A proline sits in a loop of the RWD domain of human WDR59, a GATOR2 complex protein, flanked by an asparagine and a pair of threonines. This loop and its neighbouring strands and helix form our target site, and the binder is an antibody Fv.

Target: QEFSLINVQIRNVNVEMDAADRSCTVSVHCSNHRVKMLVKFPAQYPNNAAPSFQFINPTTITSTMKAKLLKILKDTALQKVKRGQSCLEPCLRQLVSCLESF

Starting design: VH: QVQLQQSGPRLVRPSQTLSLTCAISGDSISKINVLWSWIRQSPSRGLEWLGRTYYIFRWKNDYAVSVKSRITVNPDTSRNQFTLQLNSVTPEDTALYYCARLQDPNDDGDDLKEYWGQGTLVTVSS VL: QSALTQPASVSGSPGQSITISCTGTSSDVRNLGLVSWYQQHPDKAPKVLLYEYNKRPSGVSSRFSGSKSGNTASLTISGLQAEDQADYHCSSITGDVLLVFGGGTKLTVL

A model of the two together, with the target as the first chain:
């Protein structure tokens, strides 16, 4: 199984893949914020099956901001997977954009 | 119920390595979203966070800047425990040492739960 | 020195309200929304009273409340009781996601 996932093409984002677990860990380091996020991909992804997102300790953001971000990421992912499209890059770009506005 | 039980020597000579163990019951050391941490306390410096180990696909560590060059925190999954090693100790490392399972508020559960060991007073002297 | 500054001691009488401050003294400790407060009785490990500056874990009395303004977070204990006599510590998260503690405050109930 192969994940052709986003790498080095988003400034301040590092993605560590675990193909056996169908997951990745996303680390974002913006000037004001550091977060880590676990992304798990269902077997049907990207065909009408969105990944799940979970923030992982430790982070620099509050639980309220995590909840807002998770909703935004879920909505972005659903828009893509409804069309059978991969969603990780758009989701990570959205994540960075939101973190920079905090 | 989660419990953290500490063990290790209470007297260490200067320049030697301080080693402590924290055994975990009622929880798995490989649990995601918890931070297996060491904290120490002295009258002169109060509480000092020293470092942590935690699991995300692989084991990761973070250490306080003040001890980063001397500290190692290691998980032991087969024994469900984690250890502190602090090298090259001096009398200034004399303190009450705690292990703890800390939880950063990025968990979306209903309630924050932290668990601390009983504490081990370690004296560093000749 | 410590990135979080607390008064060394505070005192109050039973029934009064008291406030303990925790002030960020470093640019690295700016998000006081991540402040936690701990209560520590003699010979006991610290116990968390508040997290994210004003949230109470289950089982913590509503007499403990938190606020923040500017670079200062505050713990307020209302209806002071003898059992509140203890050390109180604040903690926060740095920009590098490291934990730091304040110097601690000894509360004496007179």

Every structure and outcome here comes from computer prediction, not measurement. Binder residues carry HC (heavy chain) or LC (light chain), and numbering runs sequentially along each chain.

At the outset, HC Leu35, Arg52 and Tyr54 gather around that proline, target Pro58, while the LC reaches target Arg34, Thr60, Thr62 and Ser63. Each mutant is built on and compared with the baseline, the best design so far.

## HC 52 and 107

Q: HC Arg52 rests against target Pro58, and HC Asp107 grazes target Asn57 and Lys66. Does a mutant with HC p.Arg52Tyr and p.Asp107Leu gain or lose predicted affinity?

A: It loses affinity, and the model cannot place it reliably. Disturbed packing at the proline is a possible cause, but either mutation could be responsible.

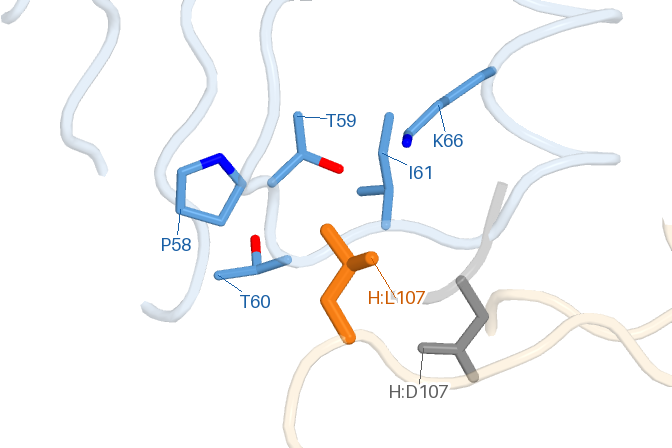
HC p.Asp107Leu near target Pro58 and Lys66, with the old binder overlaid on the new pose, the old side chain gray, the new one orange and target residues blue. Dashes in these pictures mark polar contacts in a single prediction; the text counts only contacts that most of the models share.

## LC 95

Q: LC Gly95, in CDR-L3, only brushes target Arg34 and Thr60. How would you rate LC p.Gly95Ser: helps, hurts, or neutral?

A: It helps slightly in the prediction and becomes the baseline. Serine brushes the same residues, while HC Arg58 loses its salt bridge to target Glu16. The contacts do not explain this small gain.

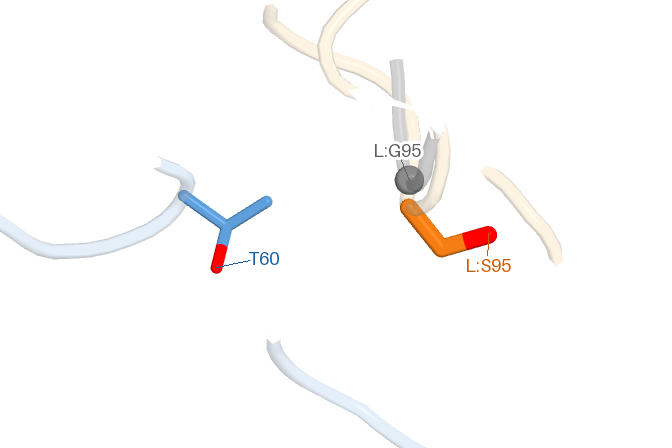
LC p.Gly95Ser beside target Thr60.

## HC 35 and LC 94

Q: HC Leu35 lies against target Pro58, and LC Thr94 skims target Thr60. Do HC p.Leu35Trp and LC p.Thr94Leu raise, lower, or preserve binding?

A: They lower predicted binding sharply, leaving no dependable pose. Tryptophan may be too bulky beside the proline, though its effect is not isolated.

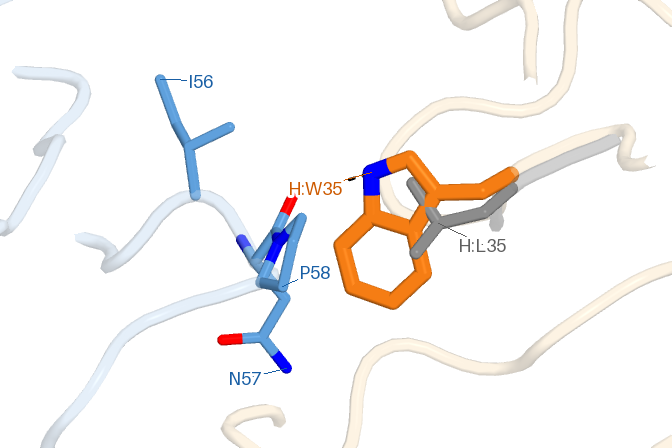
HC p.Leu35Trp near target Ile56, Asn57 and Pro58, with the old binder overlaid on the new pose.

## HC 106 and LC 30

Q: HC Asn106 lightly touches target Ser63, as LC Arg30 does target Ser31. Are HC p.Asn106Gly and LC p.Arg30Ile together harmful or helpful to the complex?

A: Harmful, by prediction, and the placement becomes uncertain. Such faint contacts explain little; glycine might make CDR-H3 too flexible.

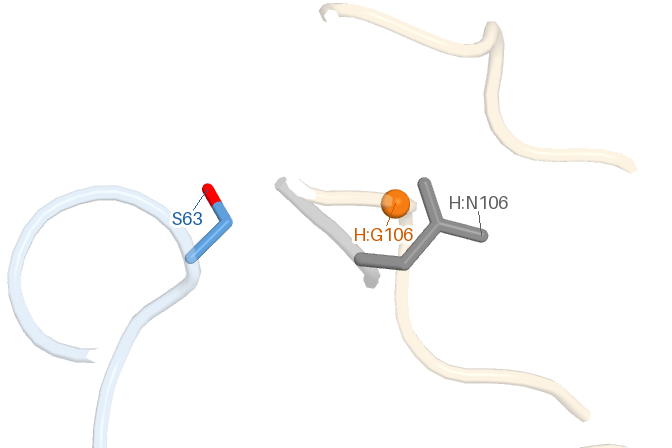
HC p.Asn106Gly beside target Ser63.

## HC 106, LC 52 and 95

Q: LC Glu52 sits against target Thr62 and hydrogen-bonds to target Ser63, which HC Asn106 grazes. LC Ser95 brushes target Arg34 and Thr60. Do HC p.Asn106Gln, LC p.Glu52Tyr and LC p.Ser95Asp make a stronger binder or a weaker one?

A: A far weaker predicted binder, with no trustworthy pose. Tyrosine probably cannot reproduce the carboxylate's hold on the target serine's backbone and hydroxyl, although the other mutations may contribute.

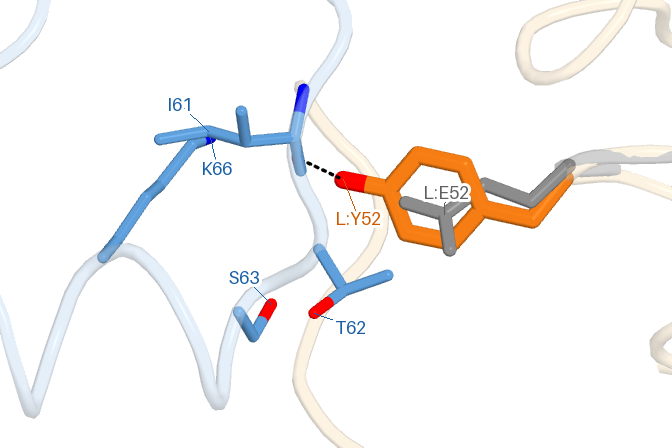
LC p.Glu52Tyr near target Thr62 and Ser63, with the old binder overlaid on the new pose.

## HC 57 and LC 34

Q: HC Phe57 meets target Leu38, and LC Leu34 nestles against target Thr60 and Thr62. With HC p.Phe57Tyr and LC p.Leu34Tyr, is affinity gained or lost?

A: Much predicted affinity is lost, and no clear arrangement emerges. A hydroxyl may suit the greasy target leucine poorly, or a ring may crowd the threonines.

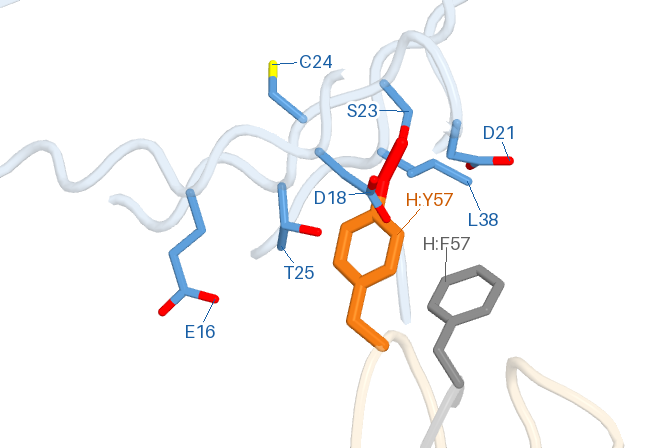
HC p.Phe57Tyr near target Asp18, Ser23, Thr25 and Leu38.

## LC 93, 94 and 96

Q: LC Ile93 and Thr94 skim target Thr59 and Thr60 respectively, and LC Asp96 forms a salt bridge with target Arg34. Do LC p.Ile93Leu, p.Thr94Asp and p.Asp96Gly help, hurt, or do neither?

A: They hurt badly in the model, which finds no reliable pose. Glycine cannot keep the salt bridge, but the combination may also reshape CDR-L3.

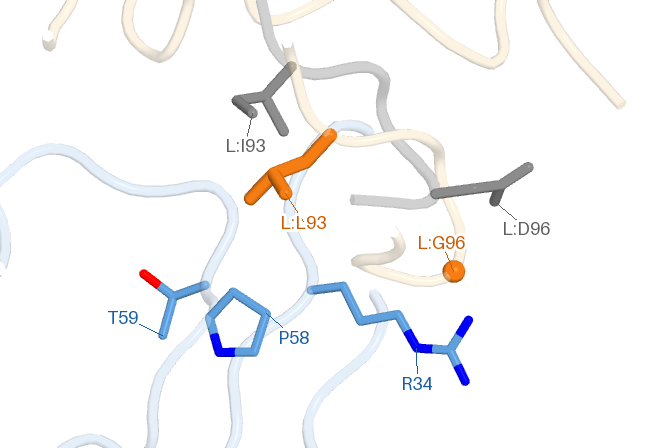
LC p.Ile93Leu and p.Asp96Gly near target Arg34, Pro58 and Thr59.

## LC 33, 95 and 97

Q: LC Gly33 grazes target Thr62, LC Ser95 brushes target Arg34 and Thr60, and LC Val97 leans on target Arg34, Pro58 and Thr59. Do LC p.Gly33Leu, p.Ser95Gly and p.Val97Leu raise, lower, or preserve binding?

A: They raise predicted binding and enter the baseline, undoing the earlier serine. LC Leu33 now rests on target Thr62, and LC Leu97 also reaches target Thr60. The larger nonpolar side chains plausibly cover more threonine surface, though no single mutation can take the credit.

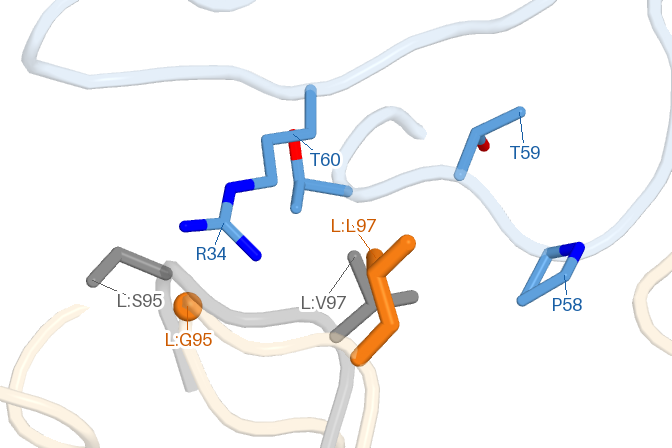
LC p.Val97Leu and p.Ser95Gly near target Arg34, Pro58, Thr59 and Thr60.

## HC 35 and LC 97

Q: HC Leu35 now lies against target Asn57, while LC Leu97 covers target Arg34 and Pro58 through Thr60. Are HC p.Leu35Gln and LC p.Leu97Tyr harmful or helpful?

A: Very harmful, as modelled, with the binder's position unresolved. The target loop may prefer aliphatic neighbours to a polar amide or a broad ring.

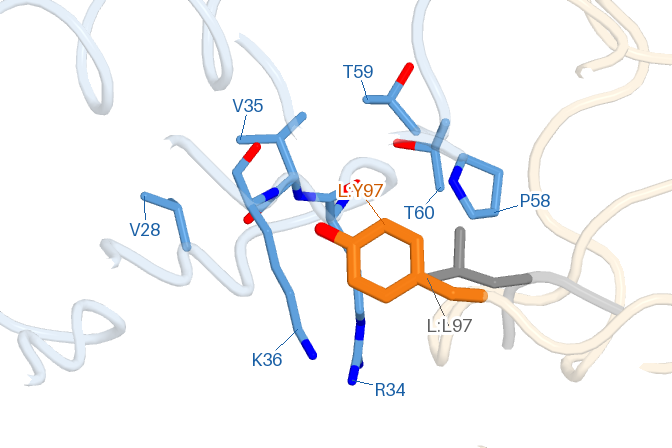
LC p.Leu97Tyr near target Arg34, Lys36, Pro58 and Thr59.

## HC 60 and 104

Q: HC Lys60 sits close to target Lys36, and HC Asp104 only skirts target Asn57, Pro58, Thr59 and Lys66. Do HC p.Lys60Tyr and p.Asp104Leu give a stronger binder than the baseline, or a weaker one?

A: A stronger predicted binder, and both are kept. HC Tyr60 grazes target Glu16 and Lys36, while HC Leu104 settles against target Asn57 and hydrogen-bonds to it through its own backbone. Relief of repulsion between the lysines, closer packing, or both could explain the gain.

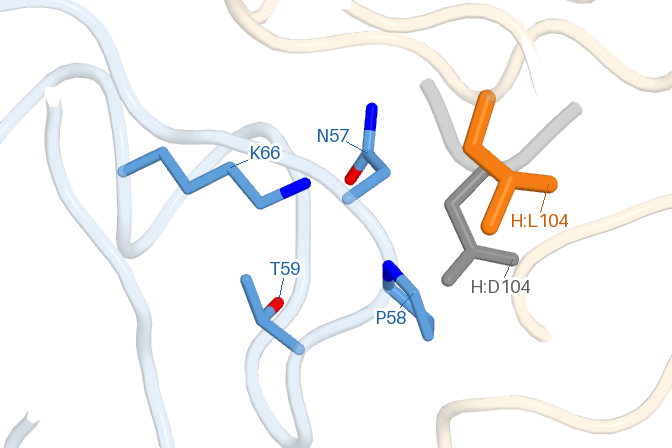
HC p.Asp104Leu near target Asn57, Pro58, Thr59 and Lys66.

## LC 93 and 97

Q: LC Ile93 skims target Thr59, and LC Leu97 contacts target Arg34, Pro58 and Thr59. Does a mutant with LC p.Ile93Leu and p.Leu97Ala gain or lose affinity?

A: Neither; predicted affinity is about the same, and the baseline stays. LC Leu93 still skims the threonine, while LC Ala97 retains only target Arg34. New contacts between HC Asn33 and target Asn57 may offset the lost packing.

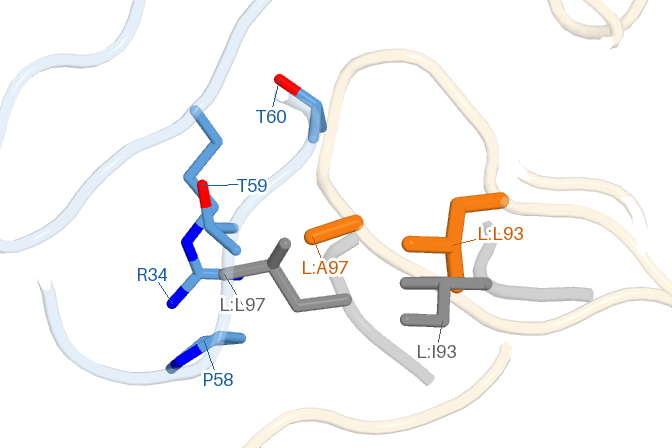
LC p.Leu97Ala and p.Ile93Leu near target Arg34, Pro58 and Thr59.

## LC 96

Q: LC Asp96 pairs its charge with target Arg34. How would you rate LC p.Asp96Ser: helps, hurts, or neutral?

A: Roughly neutral in the prediction, so it is not kept. Serine hardly reaches the arginine, and small contacts shift elsewhere. The salt bridge appears dispensable, perhaps because water competes for these charges.

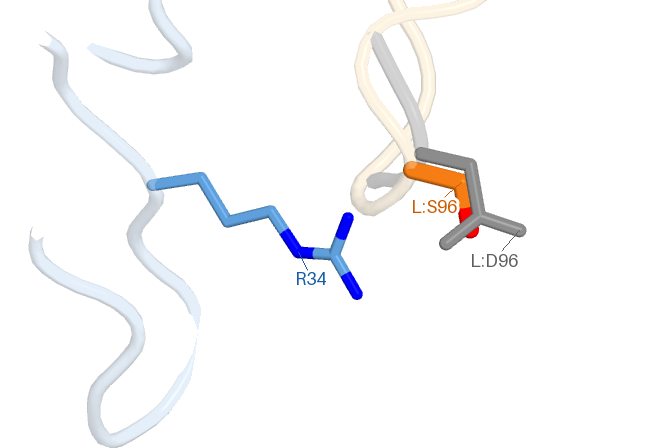
LC p.Asp96Ser beside target Arg34.

## HC 106 and LC 97

Q: HC Asn106 now hydrogen-bonds to target Asn57, Lys66 and the Phe55 backbone. LC Leu97 still covers target Arg34, Pro58 and Thr59. Do HC p.Asn106Ser and LC p.Leu97Gly raise, lower, or preserve binding?

A: They greatly lower computed binding, and the pose shifts. HC Ser106 bonds through its backbone to target Ser63 instead, and LC Gly97 merely grazes target Pro58. Since alanine is tolerated at LC 97, the lost amide network is a reasonable suspect, though glycine may also loosen CDR-L3.

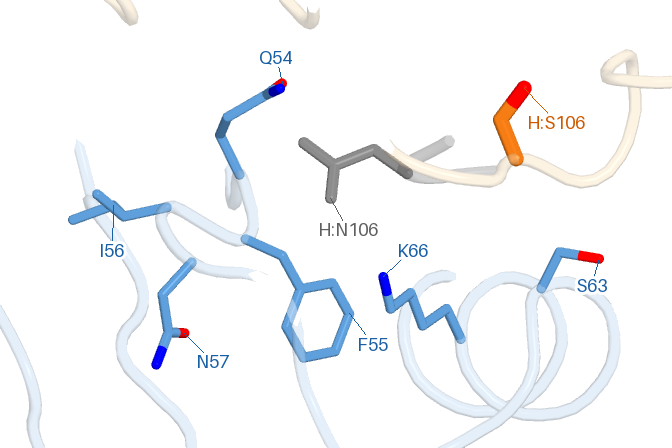
HC p.Asn106Ser near target Phe55, Asn57, Ser63 and Lys66.

## HC 32, 106 and 108

Q: HC Ile32 brushes target Leu38, Gln54 and Ile56, HC Asn106 holds the network just described, and HC Asp108 meets target Ala67. Are HC p.Ile32Trp, p.Asn106Phe and p.Asp108Ser harmful or helpful?

A: Very harmful to the modelled complex. HC Trp32 lies on target Leu38 and Ile56, HC Phe106 on target Phe55 and Ile56, and HC Ser108 on target Ser63. The added nonpolar contact seemingly cannot repay the lost hydrogen bonds, although the mutations' effects are not separated.

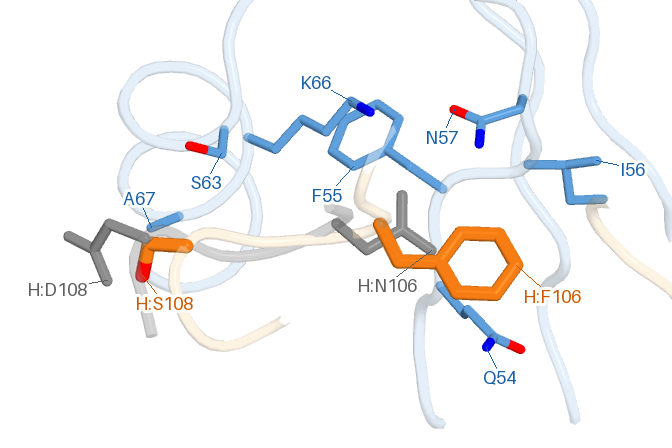
HC p.Asn106Phe and p.Asp108Ser near target Phe55, Ile56, Ser63 and Ala67.

## LC 93

Q: LC Ile93 makes only glancing contact with target Thr59. Does LC p.Ile93His give a stronger binder or a weaker one?

A: A weaker one, the model predicts. Histidine finds no consistent target contact, and HC Leu104 loses its packing against target Asn57. With leucine tolerated earlier, an aliphatic residue here may support the antibody's own loops.

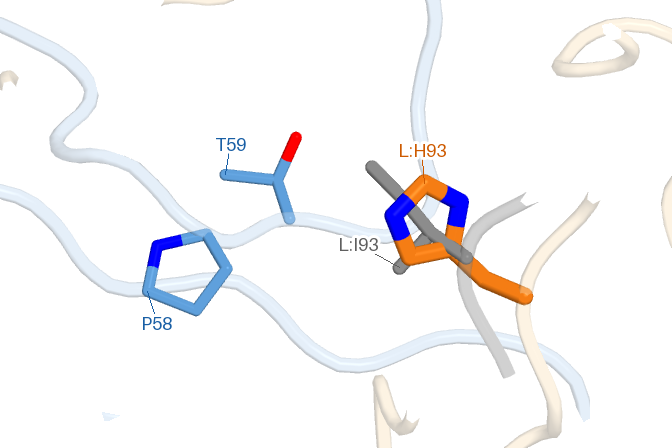
LC p.Ile93His near target Pro58 and Thr59.

## HC 105

Q: HC Pro105 rests on target Ser63, and its backbone hydrogen-bonds to target Lys66. Does the HC p.Pro105Asn mutant gain or lose affinity?

A: It gains predicted affinity and becomes the baseline. HC Asn105 hydrogen-bonds to target Lys66 and the target Ile61 backbone. Its own backbone and that of HC Gln103 engage target Asn57, which HC Leu104 releases. Asparagine supplies a side-chain amide and a backbone NH that proline lacks, probably suiting this polar patch.

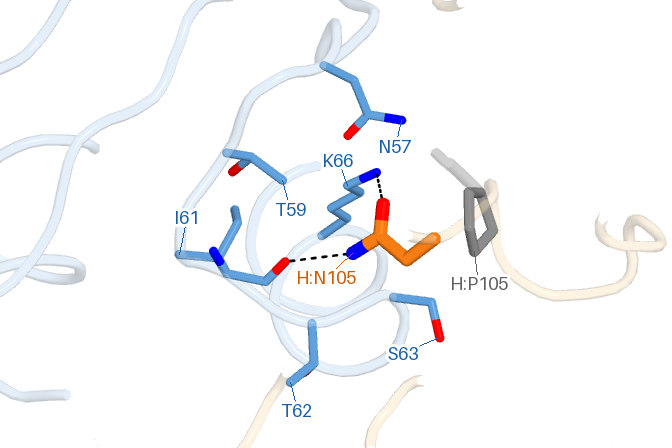
HC p.Pro105Asn near target Asn57, Ile61 and Lys66, with the old binder overlaid on the new pose.

## LC 30

Q: LC Arg30 has no lasting target contact in this baseline. Does LC p.Arg30Lys help, hurt, or stay neutral?

A: It is about neutral in the prediction, and the baseline stands. Lysine hydrogen-bonds to the target Ser31 backbone, and HC Asp107 gains a salt bridge to target Lys66. These contacts bring no evident benefit, perhaps because they replace equally good bonds to water.

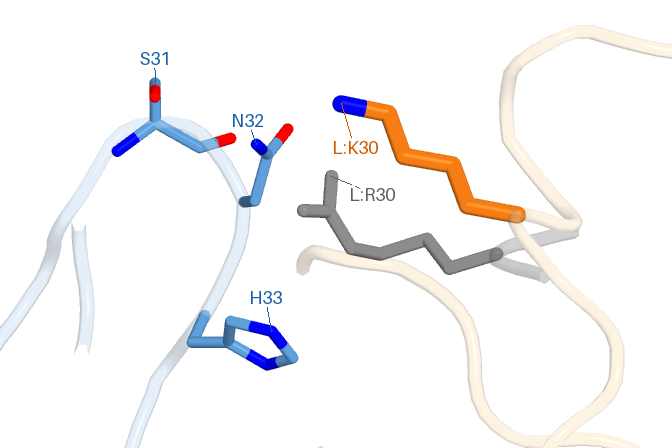
LC p.Arg30Lys near target Ser31, Asn32 and His33.

## What this target wants

The best design is the HC p.Pro105Asn mutant, which also carries HC p.Lys60Tyr, HC p.Asp104Leu, LC p.Gly33Leu and LC p.Val97Leu. It is predicted to bind far better than the start, with moderate confidence in its interface.

Final design: VH: QVQLQQSGPRLVRPSQTLSLTCAISGDSISKINVLWSWIRQSPSRGLEWLGRTYYIFRWYNDYAVSVKSRITVNPDTSRNQFTLQLNSVTPEDTALYYCARLQLNNDDGDDLKEYWGQGTLVTVSS VL: QSALTQPASVSGSPGQSITISCTGTSSDVRNLLLVSWYQQHPDKAPKVLLYEYNKRPSGVSSRFSGSKSGNTASLTISGLQAEDQADYHCSSITGDLLLVFGGGTKLTVL

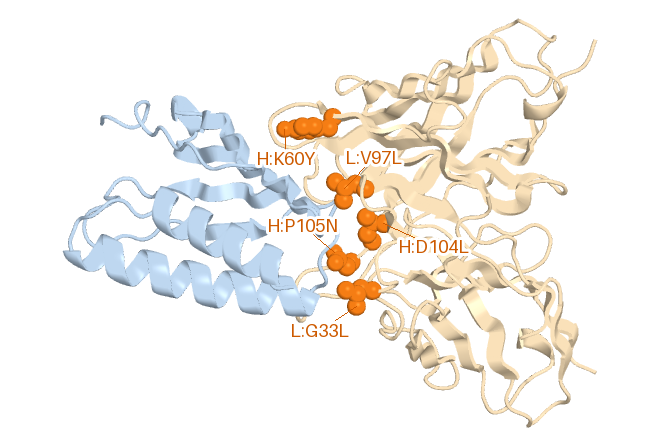
The whole final complex, with the target pale blue, the binder pale orange and side chains that differ from the start as orange spheres.

The predictions favor leucine-sized packing along the target loop: HC Leu35, HC Leu104 and LC Leu97 join HC Arg52 and Tyr54 around target Pro58, while LC Leu33 and Leu34 cover target Thr62. Near target Asn57 and Lys66 they favor compact amides, most clearly HC Asn105. Asparagine also seems worth keeping at HC 106, although it is not among the final design's main contacts and is never mutated alone.

At the edges, the favored design keeps LC Glu52 bonded to target Ser63, HC Phe57 against target Leu38, and HC Arg58 paired with target Glu16. Uncharged HC Tyr60 bonds to that glutamate and lies against target Lys36. The salt bridge to target Arg34 appears optional.

The predictions disfavor histidine at LC 93. On the less certain evidence of combined mutations, they also argue against lysine at HC 60, glycine at HC 106 or LC 97, and aromatic rings in place of the leucines at HC 35, LC 34 and LC 97.